The target, a thioredoxin from Halobacteria, posed a problem of mixed chemistry. Its site was built largely from loops, with a tryptophan, prolines and valines lying among aspartates, an arginine and bare backbone. A binder had to cover the greasy groups without stranding the polar ones, which give up their water when buried.

Target sequence: MSDSQSDSDLADIRAQKRSELKQKLTEDTEDTEDTGDDTTNNEATTAKTPTDPIHITSADEFNAAVTEHDVVLVDFYADWCGPCQMLEPTVKSLAAETAATVLKVDIDQHQSLAQQYQVRGVPTLLLFNDAETVEQIVGVRDESTLRSLIQQYTQ

Starting binder, a nanobody of 118 residues: QVQLVETGGGLVQAGGSLRLSCATSGFTSSDYRRGWYRQAPGKERELVASITRGGSTKYADSVKGRFTISRDNAKNTISLEMNSLKPDDTAVYYCNIFIAGEVFRFNWGQGTQVTVSS

Structure prediction before any mutation:
């Protein structure tokens, strides 16, 4: 009788969802058969990194992006938020000029993502490396600061 | 610390109406934007309607034309008039306030239950 319904059950569910996402990515990538195994020789082909920010339309799209790309910068924003608008050219430049994939998440449409990552206000940036949050930046920061943070994880 | 208290929830038949109210206390500056969000069982919390101090509004598509948000700055309250209610409107309704600043932080009330029976 020791297994009460608790936070440990939620953690198990979350871990299972991450495993399912990794399986989905694997299924999609093995479609075309080539004869050679040389594609498995760690072809360090950088996945095509989008050069513009991606506007998230679903939690599934968000989860796929943070799993598929090595470094992901996530911009939680609202369209009525002036400081968020001030960040827009900065995150656009980072998407174009760094190896980070940049996602934009509208908190009016995606409250559950904000809650899941304990985002308590806008603007808030999250930096992911290998599908894990490694930095949380609350408020506006200049481009050089954000670029330096990204570079710590893309070298 | 901002405190928000929602009232006006309850049980209503489909096609009926309710009016929610949210009283705000514990802050001394103008807010920027206030709103109503809702969360049905097993679903994400979603925006229902929001309103600025100047009266500009935003509505979710699912409630547009049926719900009306209003504010009374003198009483420091907002209201949500809900008409033509449907079972899909069943949810806990949360009041929220964004106070102006470099970061617009969420400030949530405890919520009020709205149940629409068919």
């Amino acid at each position: 009788m020791s297994d009460s319904q608790s936070d440990s059950d939620l953690a198990d569910i979350r871990a299972q969802k991450r495993s399912e996402l990794k399986q989905k990515l694997t299924e999609d990538t093995e479609d075309t058969e080539d004869t050679g195994d040389d594609t498995t020789n760690n072809e360090a082909t950088t996945a095509k990194t989008p050069t513009d920010p991606i506007h998230i339309t679903s939690a599934d799209e968000f989860n796929a992006a943070v799993t598929e790309h090595d470094v992901v910068l996530v911009d939680f924003y609202a369209d009525w938020c002036g400081p968020c608008q001030m960040l827009e050219p900065t995150v656009k430049s980072l998407a174009a000029e760094t190896a980070a994939t940049v996602l934009k998440v509208d908190i009016d449409q995606h409250q559950s993502l904000a809650q899941q990552y304990q985002v308590r206000g806008v603007p808030t940036l999250l930096l992911f490396n290998d599908a894990e949050t490694v930095e949380q930046i609350v408020g506006v920061r200049d481009e050089s600061t954000l670029r330096s943070l990204i570079q710590q994880y893309t070298q | 610390q901002v405190q928000l208290v929602e009232t006006g929830g309850g049980l209503v038949q489909a096609g009926g109406s309710l009016r929610l109210s949210c009283a705000t206390s514990g802050f001394t500056s103008s807010d920027y934007r206030r709103g109503w969000y809702r969360q049905a069982p097993g679903k994400e919390r979603e925006l229902v309607a929001s309103i600025t101090r100047g009266g500009s509004t935003k509505y979710a598509d699912s409630v547009k034309g049926r719900f009306t948000i209003s504010r009374d700055n003198a009483k420091n309250t907002i209201s949500l008039e809900m008409n033509s209610l449907k079972p899909d409107d069943t949810a806990v309704y949360y009041c929220n306030i964004f106070i102006a600043g470099e970061v617009f932080r969420f400030n949530w009330g405890q919520g009020t239950q709205v149940t629409v029976s068919s």

All structures and outcomes here came from computation, and none from experiment. Residues are numbered sequentially along each chain, with no antibody numbering scheme.

At the start, the binder's Y32 and R33 in CDR1, and F98 and F104 in CDR3, surrounded target W80. The backbones of binder F104 and F106 hydrogen-bonded to those of target V122 and R120, while K58 in CDR2 formed salt bridges with target D79 and D108. Each candidate was made from, and compared with, the best design so far, called the parent.

## Candidate 1: F98L and F104I

The F98L/F104I variant showed far poorer predicted binding. Both CDR3 rings had rested against target W80, with F104 also reaching P83, and the variant could not be placed reliably. Branched aliphatic side chains may have covered the flat indole less well, though the two mutations could not be judged separately.

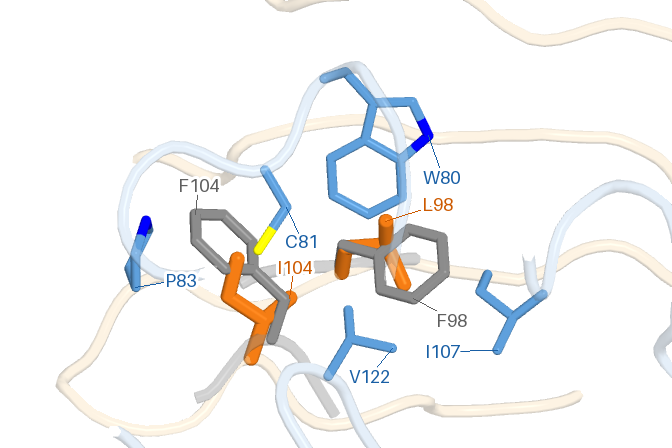
F98L and F104I laid onto the parent's pose near target W80, P83 and V122, with old side chains gray, new ones orange and target residues blue. Here and below, any dashes link polar atoms that lie close in one sampled model; the text counts only contacts that most of the models share.

## Candidate 2: Y32V and F98W

In silico, the Y32V/F98W variant's affinity declined relative to the parent. The short valine in CDR1 gave up the tyrosine's contact with target W80. Binder W98 kept W80 and added target I107 and V122, but the salt bridge from binder K58 to target D108 disappeared. Either mutation could have been costly.

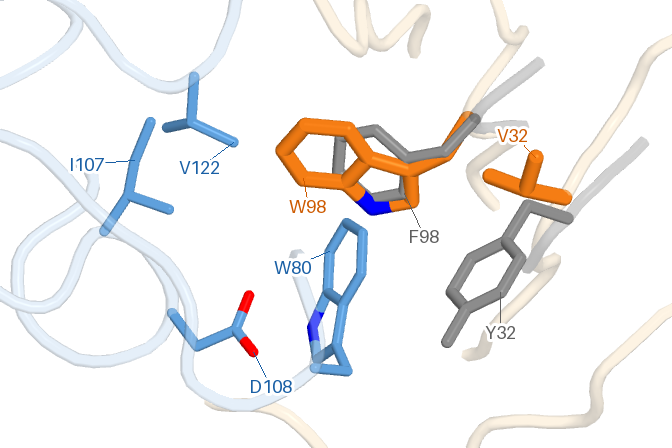
Y32V and F98W beside target W80, I107, D108 and V122.

## Candidate 3: R33V

Per the model, binding fell sharply after R33V. The arginine had lain against target W80, and with valine there was no dependable pose. Arginine can lay its long chain and flat, charged tip across an aromatic ring, which valine was probably too short to imitate.

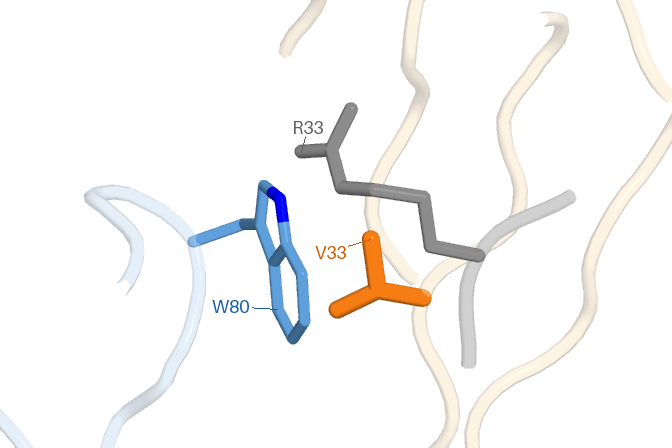
R33V beside target W80.

## Candidate 4: R105Y

Next came R105Y, which gave a tighter predicted binder than the parent. This CDR3 arginine had only grazed target R120, G121 and V138, whereas tyrosine settled against R120. Replacing a like charge with a ring that can pair with arginine plausibly explained the gain. R105Y was carried forward.

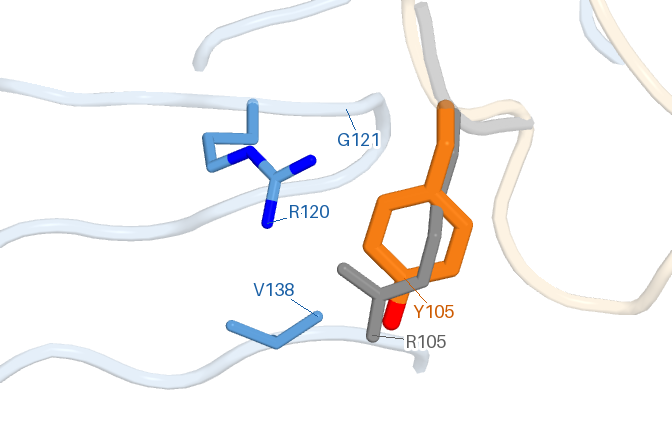
R105Y beside target R120, G121 and V138.

## Candidate 5: F98W

The modelled complex bearing F98W alone was likely looser than the parent's. Tryptophan again extended this position's reach from target W80 to I107 and V122. The added contacts did not explain the decline, although the bulkier ring may have crowded its neighbours.

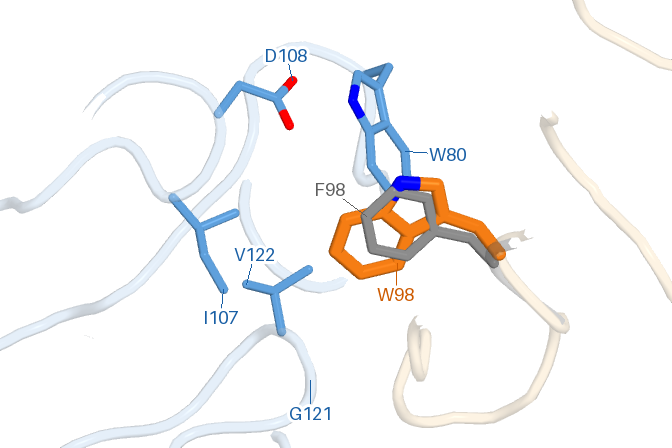
F98W beside target W80, I107 and V122.

## Candidate 6: K58N and E102D

With K58N and E102D in place, the binder was predicted to underperform the parent. Neutral, shorter asparagine lost the salt bridges to target D79 and D108. Position 102 in CDR3 merely brushed target P83, V122 and P123 with either acid. The lost charge pairing seemed the likelier cause, and a new contact between binder F106 and target V122 did not compensate.

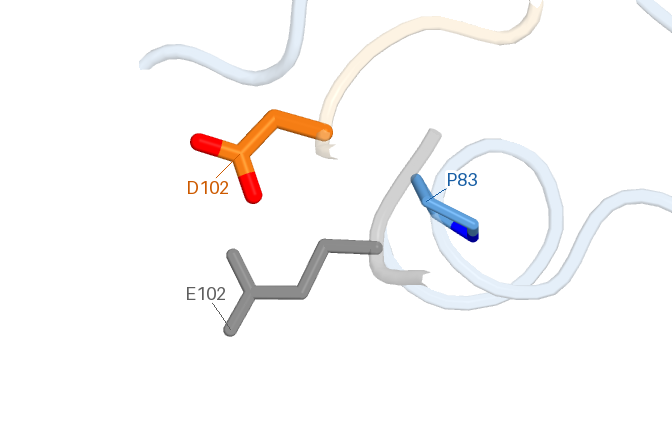
E102D beside target P83.

## Candidate 7: D31I, T52S and F104M

The D31I/T52S/F104M variant showed better predicted binding. Positions 31 in CDR1 and 52 in CDR2 had no lasting target contact before or after. Methionine at 104 kept target W80, P83 and the backbone hydrogen bond to V122, while losing the phenylalanine's contact with C81. Its flexible chain may have suited this uneven surface, but the contacts offered no clear explanation and no mutation was isolated. All three were kept.

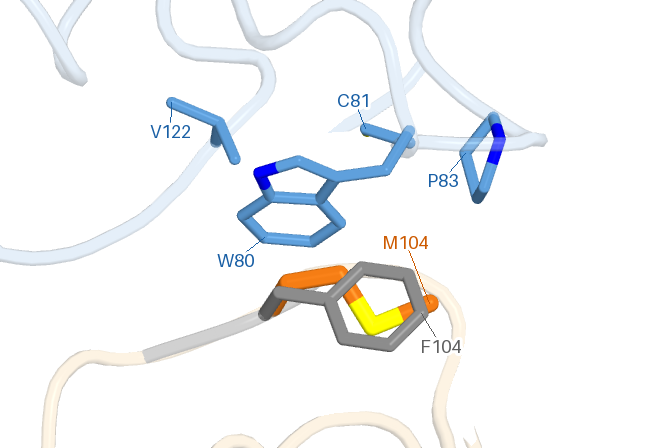
F104M beside target W80, C81, P83 and V122.

## Candidate 8: E102D and M104H

In silico, the E102D/M104H variant's affinity was on par with the parent's. Binder D102 stayed at the fringe. Histidine at 104 traded target P83 for C81 while retaining W80 and the backbone bond to V122, suggesting some freedom in the side chain there. The parent stayed unchanged.

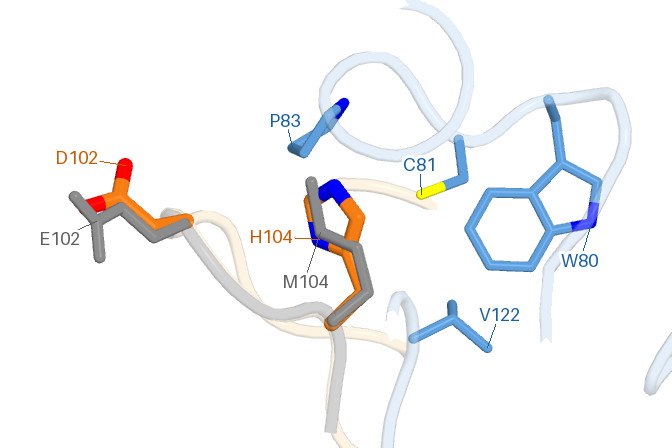
M104H and E102D beside target W80, C81, P83 and V122.

## Candidate 9: R33Y

Per the model, R33Y sent binding steeply downward. Tyrosine still touched target W80, but binder K58 lost its salt bridge to target D108. Simply reaching the tryptophan appeared insufficient. Arginine's charge or shape may have mattered too, and valine and tyrosine lack both.

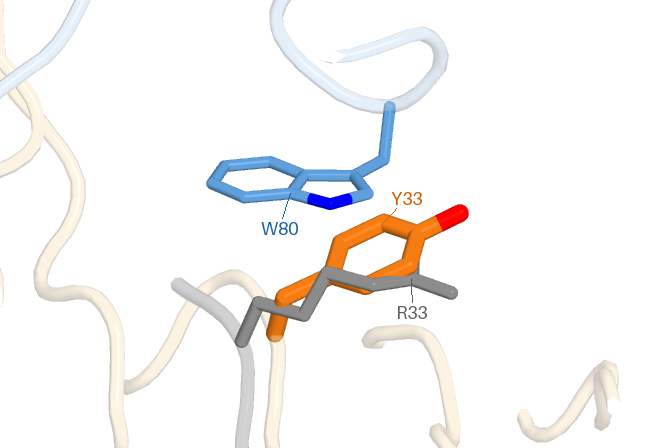
R33Y beside target W80.

## Candidate 10: Y32L and K58R

The pair under test was Y32L and K58R, and the result was a looser predicted binder. Leucine, like valine earlier, failed to keep the tyrosine's contact with target W80. Arginine at 58 preserved the positive charge but only skimmed target D79 and W80, with the salt bridges gone. Lysine's geometry may have mattered, though either loss could account for the outcome.

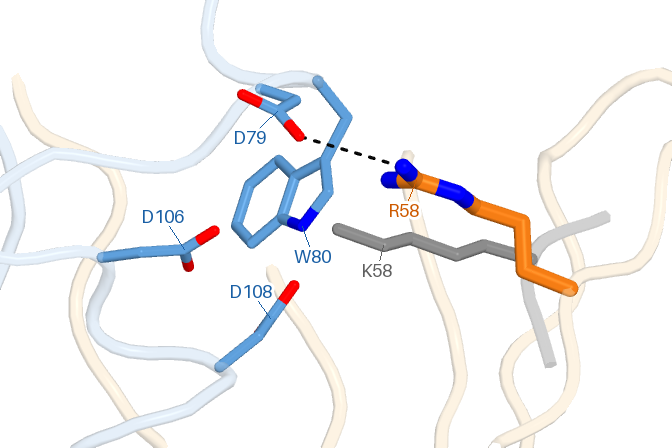
K58R beside target D79, W80, D106 and D108.

## Candidate 11: R33G

The complex bearing R33G was predicted to be far looser than the parent's. Glycine removed the side chain that had met target W80 and probably made CDR1 more flexible. No trustworthy pose emerged, consistent with a need for arginine's reach and charge.

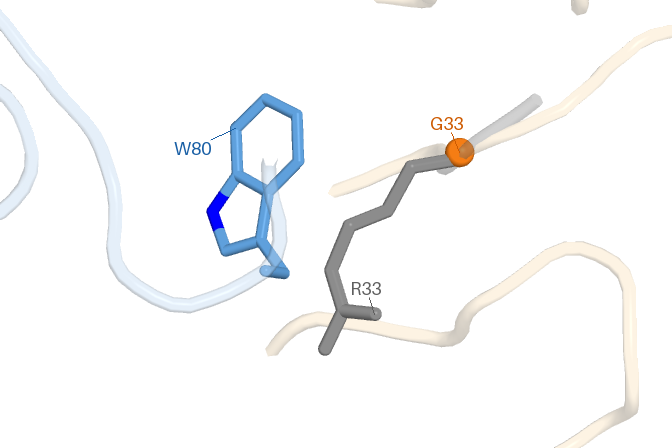
R33G laid onto the parent's pose beside target W80.

## Candidate 12: S30N and F98Y

With S30N and F98Y in place, the binder outperformed the parent in the prediction. Position 30 in CDR1 made no persistent target contact either way, and Y98 met target W80 as phenylalanine had. Elsewhere, the binder's framework residue E44 gained hydrogen bonds to target H110 and the backbone of S112. The binder may have seated itself a little differently, but neither mutation could claim that alone. Both entered the parent.

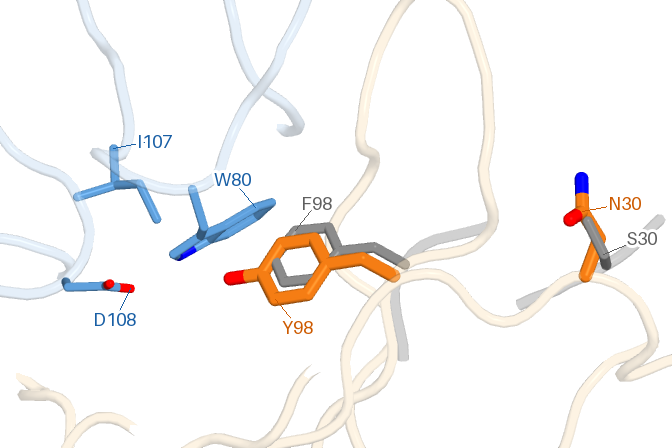
F98Y and S30N, with target W80, I107 and D108.

## Candidate 13: Y98H

The Y98H variant showed much poorer predicted binding. Histidine still met target W80, and new bonds linked binder R33 to target D108 and binder E44 to target S112. However, E44 let go of target H110, and binder L47 lost a backbone hydrogen bond to D108. With tryptophan also unfavorable, position 98 seemed to prefer a ring the size of phenylalanine or tyrosine.

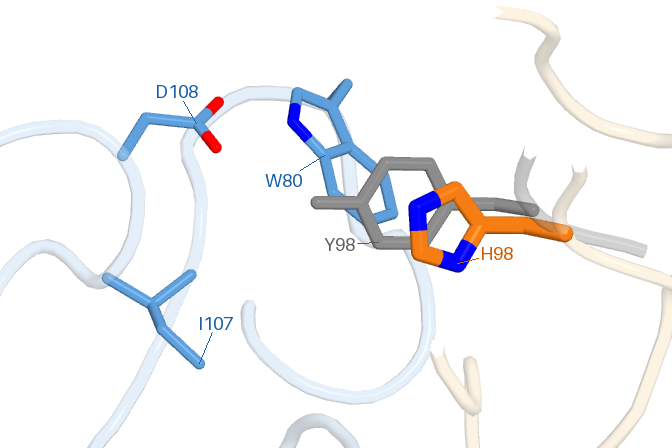
Y98H beside target W80, I107 and D108.

## Candidate 14: Y105W and F106V

In silico, the Y105W/F106V variant's affinity dropped far below the parent's. Binder W105 spread from target R120 to G121 and V138. Binder F106 had nestled among target I107, Q111, R120, G121 and V122, but valine retained only R120, including the backbone bond. The pose shifted, and binder E44 lost its hydrogen bonds to target H110 and S112. Removing the ring at 106 was the likelier culprit, though it was not tested alone here.

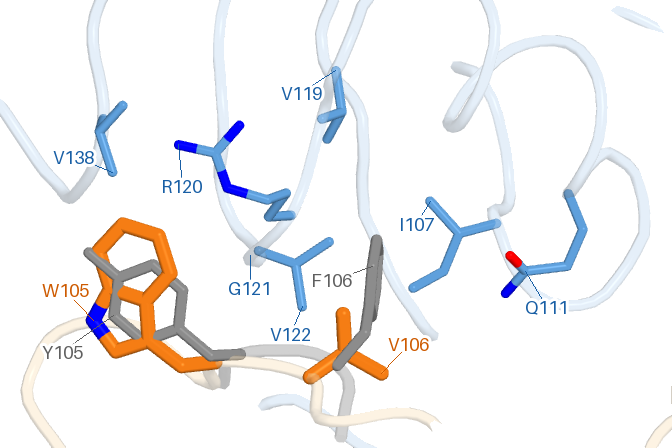
Y105W and F106V beside target I107, Q111, R120, G121, V122 and V138.

## Candidate 15: F106Q

Per the model, binding dropped heavily after F106Q. Glutamine touched only target R120 and lost the backbone bond to it. Binder Y32 and E44 also lost hydrogen bonds to the target backbone, and binder M104 left target P83. These scattered losses suggested that the phenyl ring anchored the whole pose, as a polar amide could not.

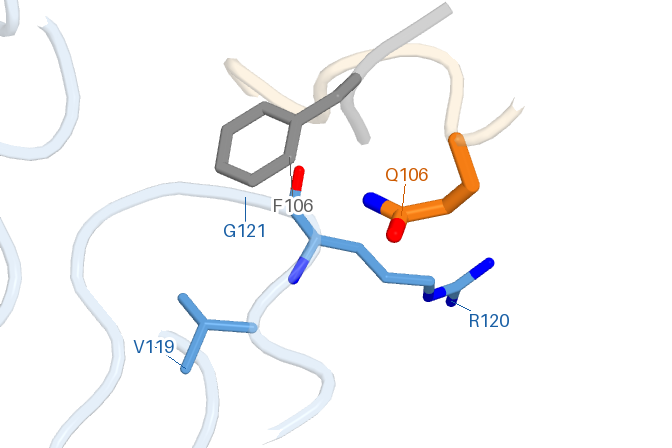
F106Q beside target V119, R120 and G121, with the parent laid onto the new pose.

## Candidate 16: Y98R, Y105A and F106V

This candidate combined Y98R, Y105A and F106V, and it was a far looser binder in the model. The CDR3 rings that had met target W80, R120 and the patch around I107 all went at once, and no convincing pose remained. Their individual costs could not be separated.

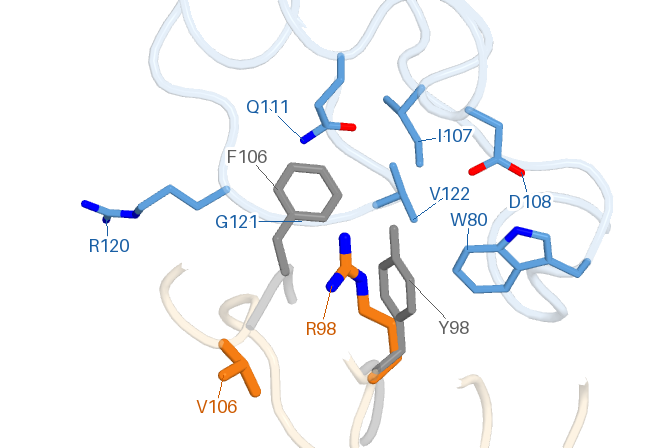
Y98R and F106V laid onto the parent's pose near target W80, I107, R120 and V122.

## Candidate 17: R33K, Y98F and Y105W

The modelled complex bearing R33K, Y98F and Y105W was likely much looser than the parent's. Positions 33 and 98 had met target W80, and 105 had met R120, but the variant's placement was too uncertain to assign contacts. Phenylalanine at 98 had served in earlier parents. Lysine, which lacks arginine's flat tip, was therefore a reasonable suspect, although Y105W could not be cleared.

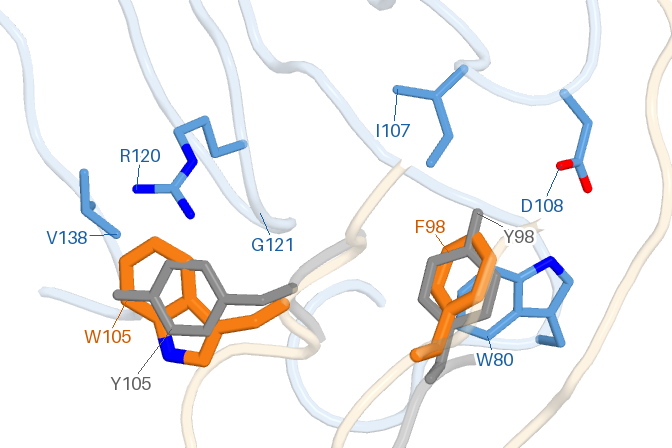
Y98F and Y105W beside target W80, I107, R120 and V138.

## The overall best

Candidate 12 was the best design, carrying S30N, D31I, T52S, F98Y, F104M and R105Y. It had a confidently modelled interface and was predicted to bind far better than the starting nanobody.

Final sequence: QVQLVETGGGLVQAGGSLRLSCATSGFTSNIYRRGWYRQAPGKERELVASISRGGSTKYADSVKGRFTISRDNAKNTISLEMNSLKPDDTAVYYCNIYIAGEVMYFNWGQGTQVTVSS

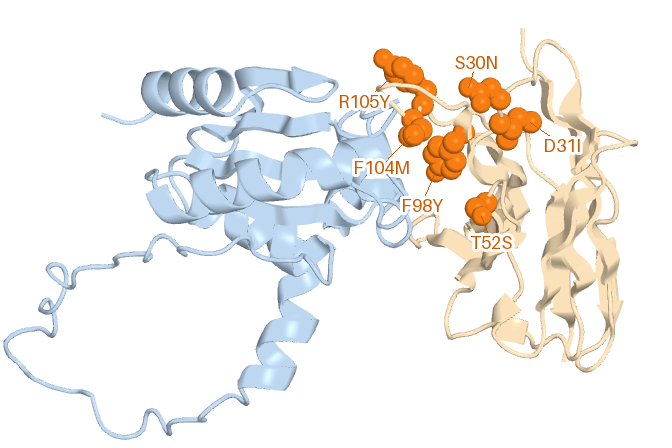
The final complex, with the target pale blue, the binder pale orange and side chains that differ from the start as orange spheres.

## What this target wanted

The predictions favored surrounding target W80 with arginine at binder position 33, tyrosine at 32, and tyrosine or phenylalanine at 98. Position 104 was more accommodating, with methionine and histidine faring alike in designs that kept the backbone bond to target V122. Further along CDR3, they favored tyrosine at 105 against target R120, and phenylalanine at 106 to cover the patch around target I107 and V122.

On the polar side, the favored designs kept lysine at 58 for target D79 and D108. The binder's Y37, E44, R45, L47 and W108 added framework contacts along the target from D108 to S112, but were never mutated.

The predictions argued most clearly against replacing binder R33 or F106, and against tryptophan or histidine at 98. Aliphatic residues at 32 and replacements for K58 also fared poorly, though only alongside other mutations. Around this tryptophan, the model favored side chains of the appropriate size and charge over those that merely touched more of the target.